Engineer: The target is a BrnT family toxin, or possibly one domain of it: MKVETTLYGIRFEWDSEKAATNLRKHGVSFEIAREAFFDPFVRVVEASGENEARDALIGMTREGRLLFVVHIEHTDEIFRLISARPATVAERRLYEDG

The starting design is a 92-residue minibinder: MSELEREYEETAEKLKIVFLTELKVMAKIGGGKLRKKVKPYVEKVKKMSPEEAVEYLEELAKEVEDPVIKLFFTHKALLIKAQDLHEKIKRQ

Computed backbone of the complex, before any changes:
């Protein structure tokens, strides 16, 4: 089932079952993952490999959790969340060093 | 629509444009150099009320010539304002 939501005027969507699986697996809700997008120090990385439609970002939530968030930007300016998890040590290093 | 909700919607509309621009800039240049340049201002803003922070950041954006830093201050001001309004609406 598709969830559509808006935070600070930006549109986000996701599959509700994927969100539930992500929460069980990683301890991260997609509601919280949206916050990482607004981190002014967000680091955007290419996650495409063979799936070039996907991007990733490394960003801090309001409560100070550093997340790695895989997403797709649609042409109508909607961000579809695919997965979200705590950043690894290497990903935190990339975020901090630029 | 309430006055608070109207103000939130106006702020969110402006934030959307600035947010999308900043994401594209950050994809190109990364955040490490920007972080060092703006850190003192970010630390100062943490000690301010939302209204004080927005005013401070808007004035900084007017003064700064570097377009990346100007974009950062503009974005941060709009974000703080939107976050504050969003919280106030939730508590009505």
């Amino acid at each position: 089932m598709k969830v559509e939501t808006t935070l600070y005027g930006i549109r986000f969507e996701w599959d509700s079952e994927k969100a539930a699986t992500n929460l069980r697996k990683h301890g991260v809700s997609f509601e919280i993952a949206r916050e990482a997008f607004f981190d002014p120090f967000v680091r955007v990385v290419e996650a495409s490999g063979e799936n070039e439609a996907r991007d990733a970002l490394i960003g801090m939530t309001r409560e100070g959790r550093l997340l790695f968030v895989v997403h797709i930007e649609h042409t109508d300016e909607i961000f579809r969340l695919i997965s979200a998890r705590p950043a690894t040590v290497a990903e935190r290093r990339l975020y901090e060093d630029g | 629509m309430s006055e608070l909700e109207r103000e939130y919607e106006e702020t969110a509309e402006k934030l959307k444009i600035v947010f999308l621009t900043e994401l594209k800039v950050m994809a190109k240049i990364g955040g490490g150099k920007l972080r060092k340049k703006v850190k003192p201002y970010v630390e100062k803003v943490k000690k301010m009320s939302p209204e004080e922070a927005v005013e401070y950041l808007e004035e900084l954006a007017k003064e700064v010539e570097d377009p990346v830093i100007k974009l950062f201050f503009t974005h941060k001001a709009l974000l703080i304002k939107a976050q504050d309004l969003h919280e106030k609406i939730k508590r009505q």

How does it sit?

Analyst: All structures and outcomes here are computed predictions, with no assay behind them. The binder's helix 1 rests against the target's I10, F37, F38, V44, E77 and F79. Helix 2 meets the target's F41 and Y95, while helix 4 reaches its Y8, F38, P40, F41 and R62. The binder has a Y8 of its own, which packs against the target's Y8 and hydrogen-bonds to its backbone.

Engineer: The first candidate is A27Y, in the binder's helix 1, where alanine touches the target's V44. What happens?

Analyst: It is predicted to diminish binding, so alanine stays. Tyrosine still touches V44 but finds no other partner, which suggests its bulk is poorly accommodated.

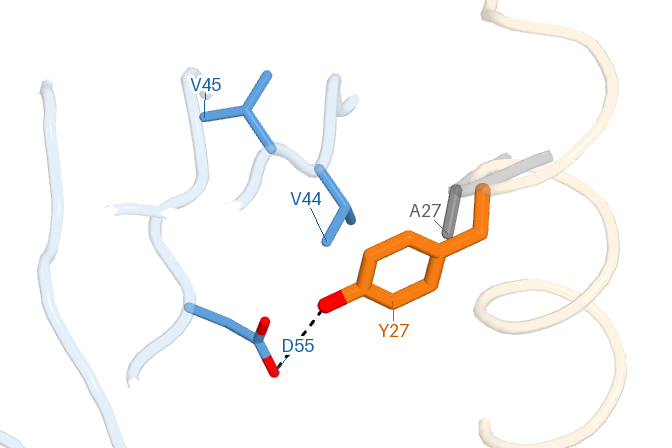
A27Y near the target's V44, V45 and D55, with the old side chain gray, the new one orange and target residues blue. Dashes in these pictures mark polar contacts in a single prediction; only those that persist from model to model count as bonds in the text.

Engineer: H86 in helix 4 lies against the target's Y8. What about H86W?

Analyst: The modelled interaction gets weaker. Tryptophan holds no steady contact, and the hydrogen bond between the two chains' Y8 residues disappears. The larger ring may unsettle this corner.

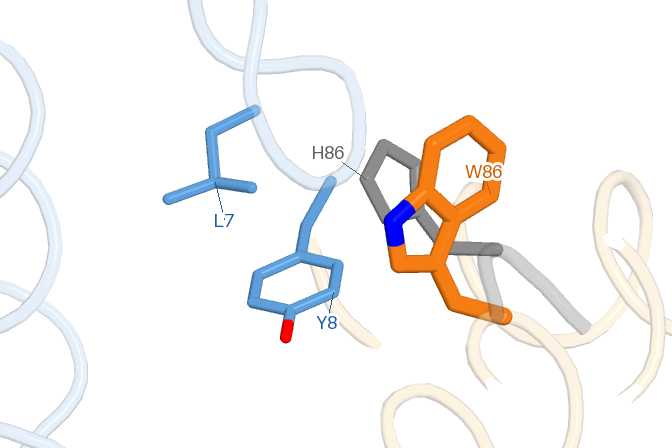
H86W with the target's L7 and Y8.

Engineer: And G30N, in a binder loop that only grazes the target's R43?

Analyst: It is predicted to be harmless, but no gain, and such candidates are not carried forward. Asparagine has no lasting partner, though the binder's A12 now touches the target's Y8. The position seems peripheral.

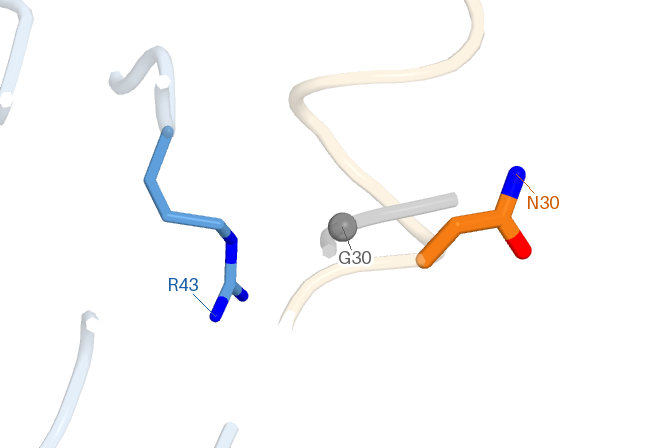
G30N with the target's R43.

Engineer: K16 in helix 1 contacts the target's I10 and forms a salt bridge with its E77. How does K16A fare?

Analyst: Predicted binding is about the same. Alanine keeps I10 and loses E77, while the binder gains contacts elsewhere, including a hydrogen bond from H75 to the target's F38 backbone. Either these compensate or the salt bridge contributes little.

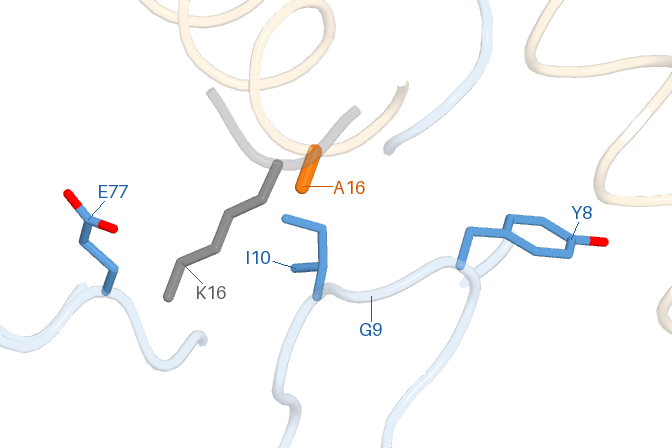
K16A with the target's Y8, G9, I10 and E77.

Engineer: What does F72M do? That helix 4 phenylalanine rests on the target's P40 and F41.

Analyst: It is computed to be unfavorable. Methionine retains F41 but loses P40, and the binder's Y8 hydrogen bond and K16 salt bridge also go. A rigid ring probably seats this loop better than a flexible chain.

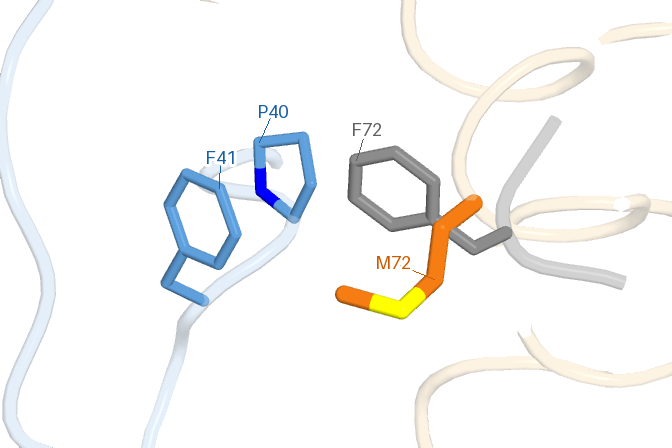
F72M with the target's P40 and F41.

Engineer: The binder's V42, in helix 2, also touches the target's F41. What about V42R?

Analyst: The modelled interaction hardly changes. Arginine touches F41 too, perhaps through the hydrocarbon part of its side chain.

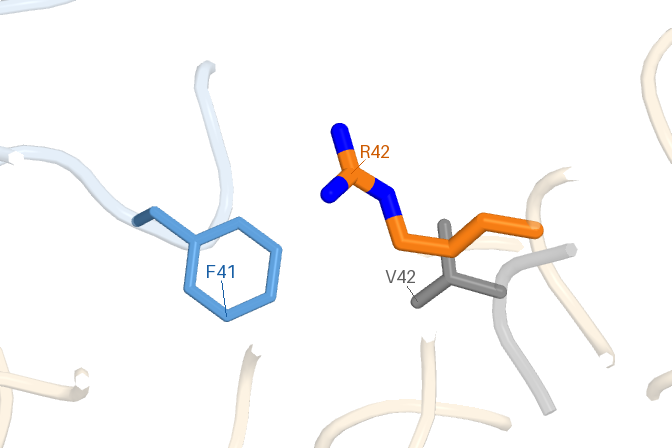
V42R with the target's F41.

Engineer: L20 in helix 1 sits against the target's E77 and F79. How does L20F come out?

Analyst: It is predicted to boost binding, and this candidate becomes the working design. Phenylalanine keeps both partners and adds the target's I10. Its broader ring likely covers the nonpolar face of these strands more fully.

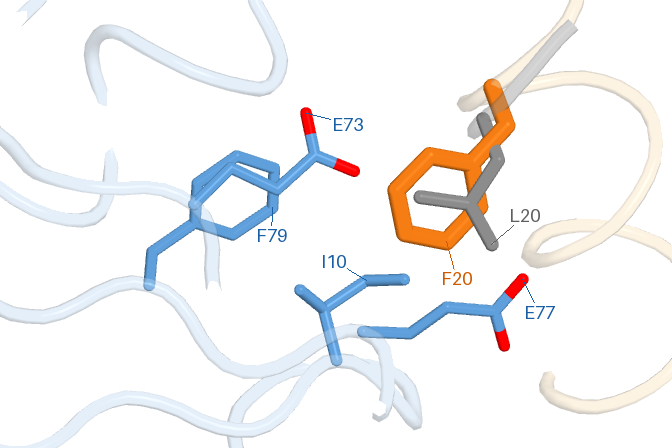
L20F with the target's I10, E73, E77 and F79.

Engineer: On that working design, what about M26Q? The helix 1 methionine contacts the target's V42.

Analyst: The replacement is predicted to be harmful. Glutamine trades V42 for a hydrogen bond to the target's P40 backbone, and the binder's K76 displaces H75 as a P40 contact. A polar amide may cost more to bury here than its bond repays.

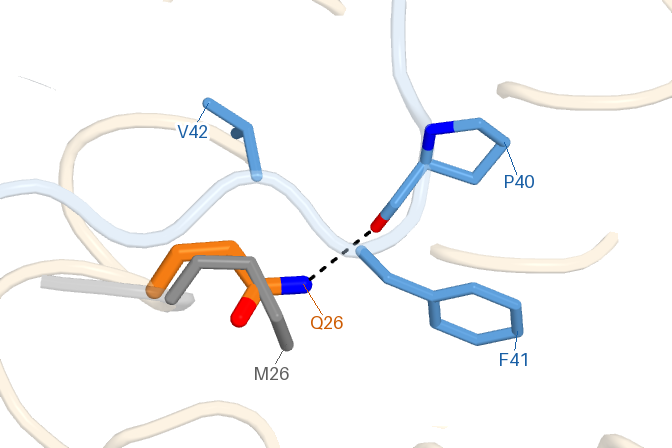
M26Q with the target's P40, F41 and V42.

Engineer: I17, also in helix 1, has no stable contact with the target. Does I17V matter?

Analyst: It is computed to be neutral. Valine makes no steady contact either, so a mild effect is plausible, although the binder's H86 picks up the target's L7.

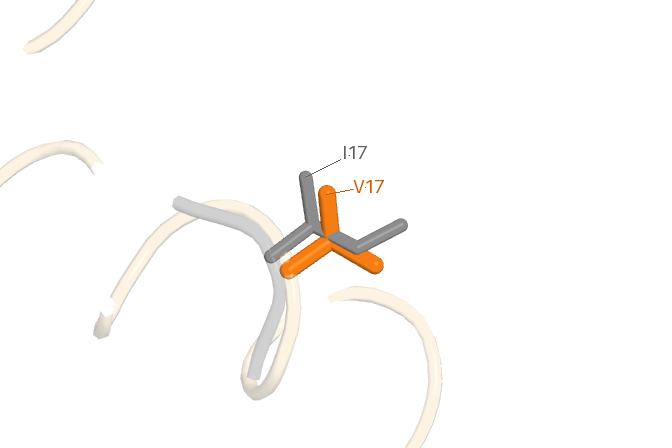
I17V, with no target residue near enough to draw.

Engineer: And L23I, where the helix 1 leucine meets the target's F79?

Analyst: The modelled interaction weakens. Isoleucine loses F79 and only brushes the target's V42 and V44. The isomers are similarly hydrophobic, so shape is the likely cause: isoleucine branches closer to the backbone.

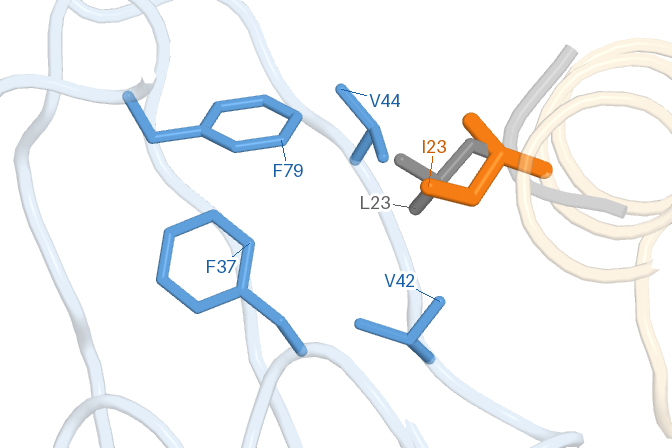
L23I with the target's F37, V42, V44 and F79.

Engineer: V38 in helix 2 leans on the target's F41. What comes of V38T?

Analyst: Predicted binding holds level. Threonine scarcely reaches F41, but the binder's K24 gains a salt bridge to the target's E73, and A27 meets the target's V42 and R43. These may offset the looser contact.

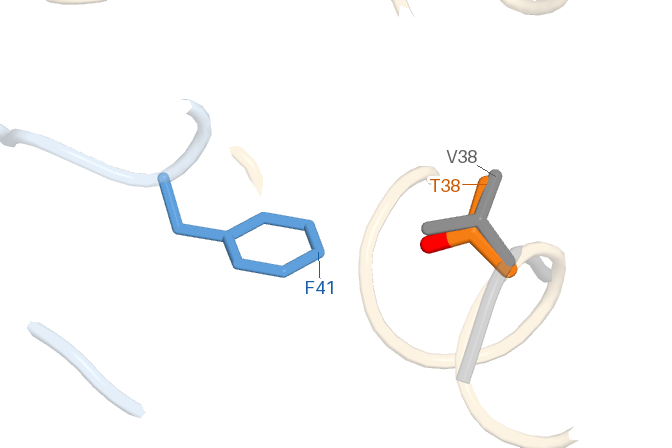
V38T with the target's F41.

Engineer: Back at M26, which touches the target's V42, what does M26L do?

Analyst: It is predicted to be harmless. Leucine has no steady target contact, and the same K24 and A27 contacts appear. Losing V42 can evidently be tolerated, so glutamine's polarity is the likelier trouble with M26Q.

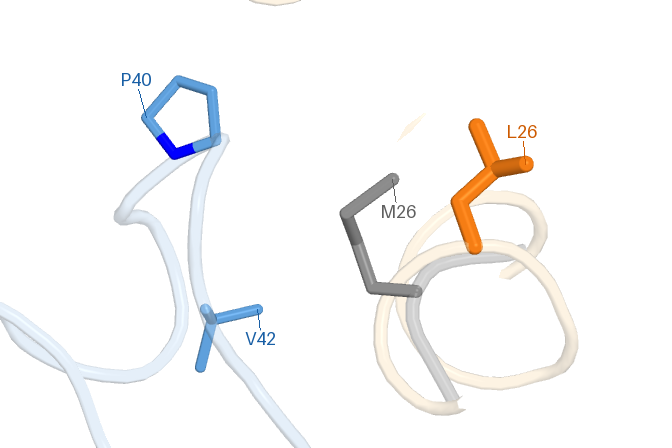
M26L with the target's P40 and V42.

Engineer: R35 in helix 2 lies along the target's F41 and Y95. How about R35V?

Analyst: That is computed to be unfavorable. Valine keeps F41 but not Y95, and the binder's H75 loses the target's P40. Arginine's length probably lets it span both aromatic residues.

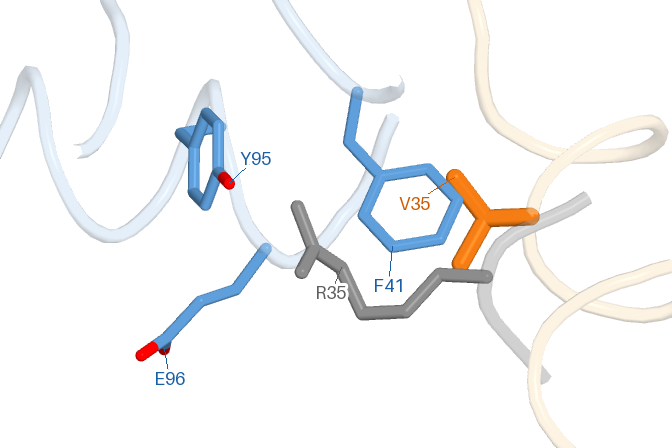
R35V with the target's F41, Y95 and E96.

Engineer: E22 in helix 1 makes only glancing contact with the target's P40. What is the outcome of E22H?

Analyst: The modelled interaction gets stronger, and H22 joins F20 in the working design. Histidine packs against P40 and hydrogen-bonds to its backbone. Its ring can donate a bond to a carbonyl, which charged glutamate cannot, and that may explain the gain.

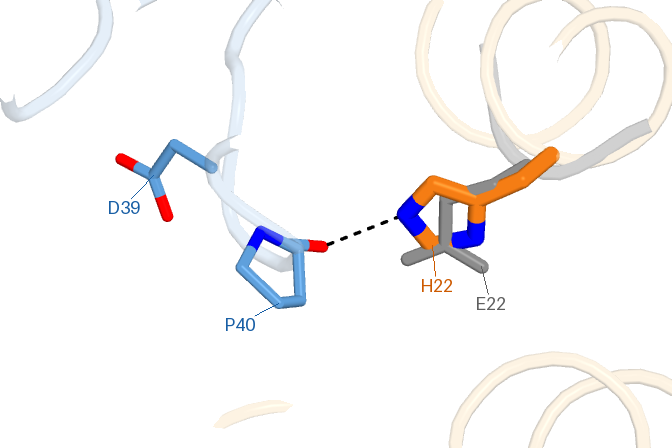
E22H with the target's D39 and P40.

Engineer: H75 in helix 4 touches the target's P40 as well. What about H75Y?

Analyst: It is predicted to be helpful and enters the working design. Tyrosine keeps P40, adds packing against the target's F38 and hydrogen-bonds to that residue's backbone. The longer, hydroxyl-tipped ring seems suited to doing both jobs.

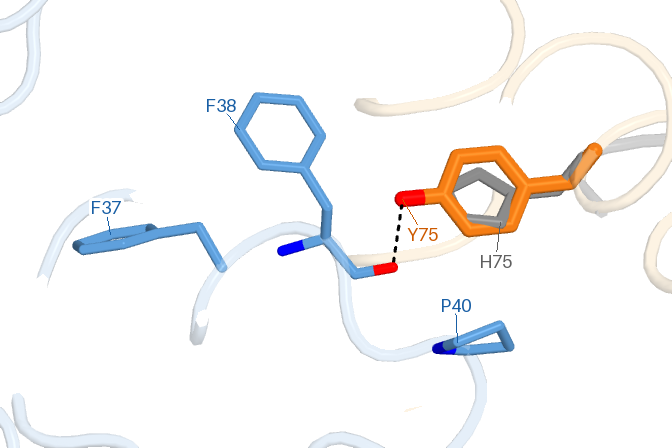
H75Y with the target's F37, F38 and P40.

Engineer: Q83, further along helix 4, contacts the target's Y8 and R62. How does Q83A compare?

Analyst: It is computed to make little difference. Alanine keeps Y8 and gives up R62, suggesting that the latter contact adds little.

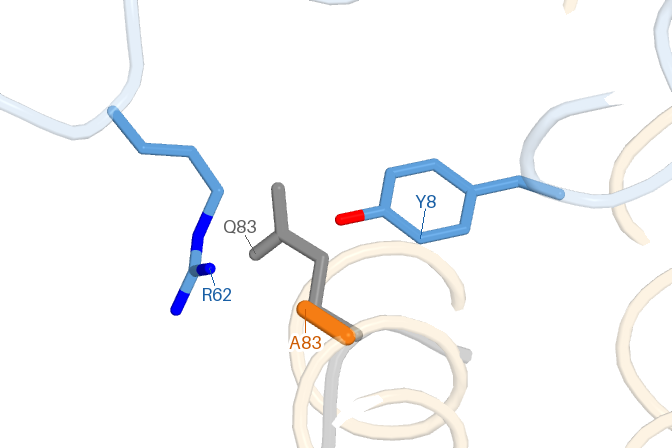
Q83A with the target's Y8 and R62.

Engineer: And Q83I, replacing the same glutamine between those target residues?

Analyst: The modelled interaction is again about as strong. Isoleucine touches both Y8 and R62, so neither glutamine's amide nor extra hydrophobic bulk appears decisive.

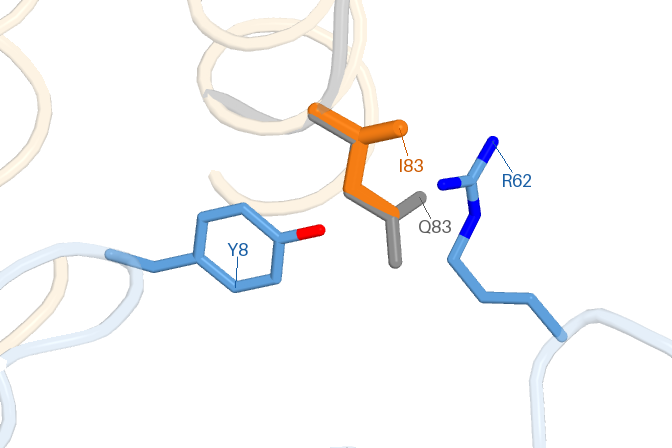
Q83I with the target's Y8 and R62.

Engineer: The binder's V42 now only skims the target's F41. What does V42A do?

Analyst: It is predicted to be neutral. Alanine has no persistent contact. Together with the arginine candidate, this suggests a tolerant position at the rim.

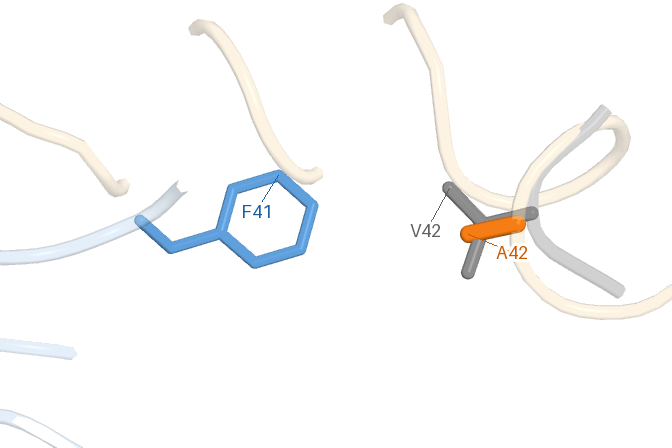
V42A with the target's F41.

Engineer: K16 still touches the target's I10 and pairs with its E77. What about K16L?

Analyst: Predicted binding is essentially unchanged, so lysine stays. Leucine keeps I10 without the salt bridge, and the binder's A12 loses the target's Y8. As with alanine, the charge looks dispensable.

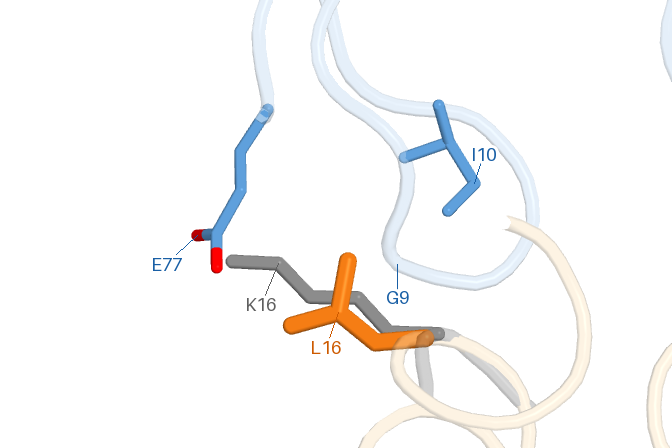
K16L with the target's G9, I10 and E77.

Engineer: Which design is best overall?

Analyst: The one carrying L20F, E22H and H75Y. It is predicted to bind far better than the start, with a confidently modelled interface. Its sequence is: MSELEREYEETAEKLKIVFFTHLKVMAKIGGGKLRKKVKPYVEKVKKMSPEEAVEYLEELAKEVEDPVIKLFFTYKALLIKAQDLHEKIKRQ

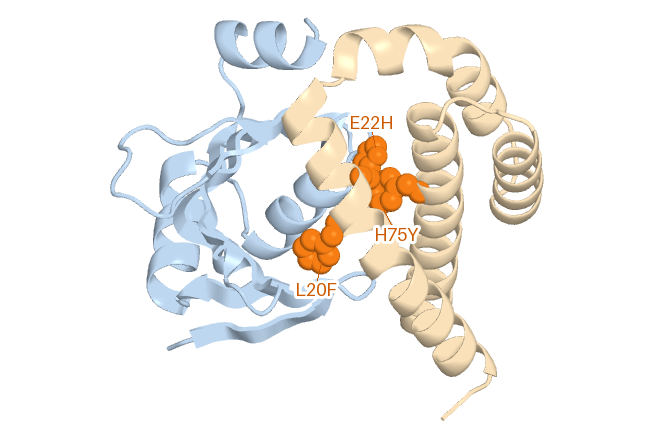
The final complex, with the target pale blue, the binder pale orange and side chains that differ from the start as orange spheres.

Engineer: So what does this target want from a binder?

Analyst: The predictions favor close-fitting rings and nonpolar side chains over its hydrophobic surface. Around the target's I10 and F79, that means phenylalanine at binder position 20 and leucine at 23, beside F19, which has broad contacts but is never varied. Along the target's F38 to F41, they favor F72 for packing, plus H22 and Y75, whose rings both pack and hydrogen-bond to the backbone. The binder's long R35 suits the target's F41 and Y95, and its H86 suits the target's Y8.

They disfavor bulky aromatics such as tyrosine at binder position 27 or tryptophan at 86, isoleucine at 23, glutamine at 26, a short valine at 35 and flexible methionine at 72. Binder positions 16, 17, 30, 38, 42 and 83 tolerate the replacements tried, with no predicted gain.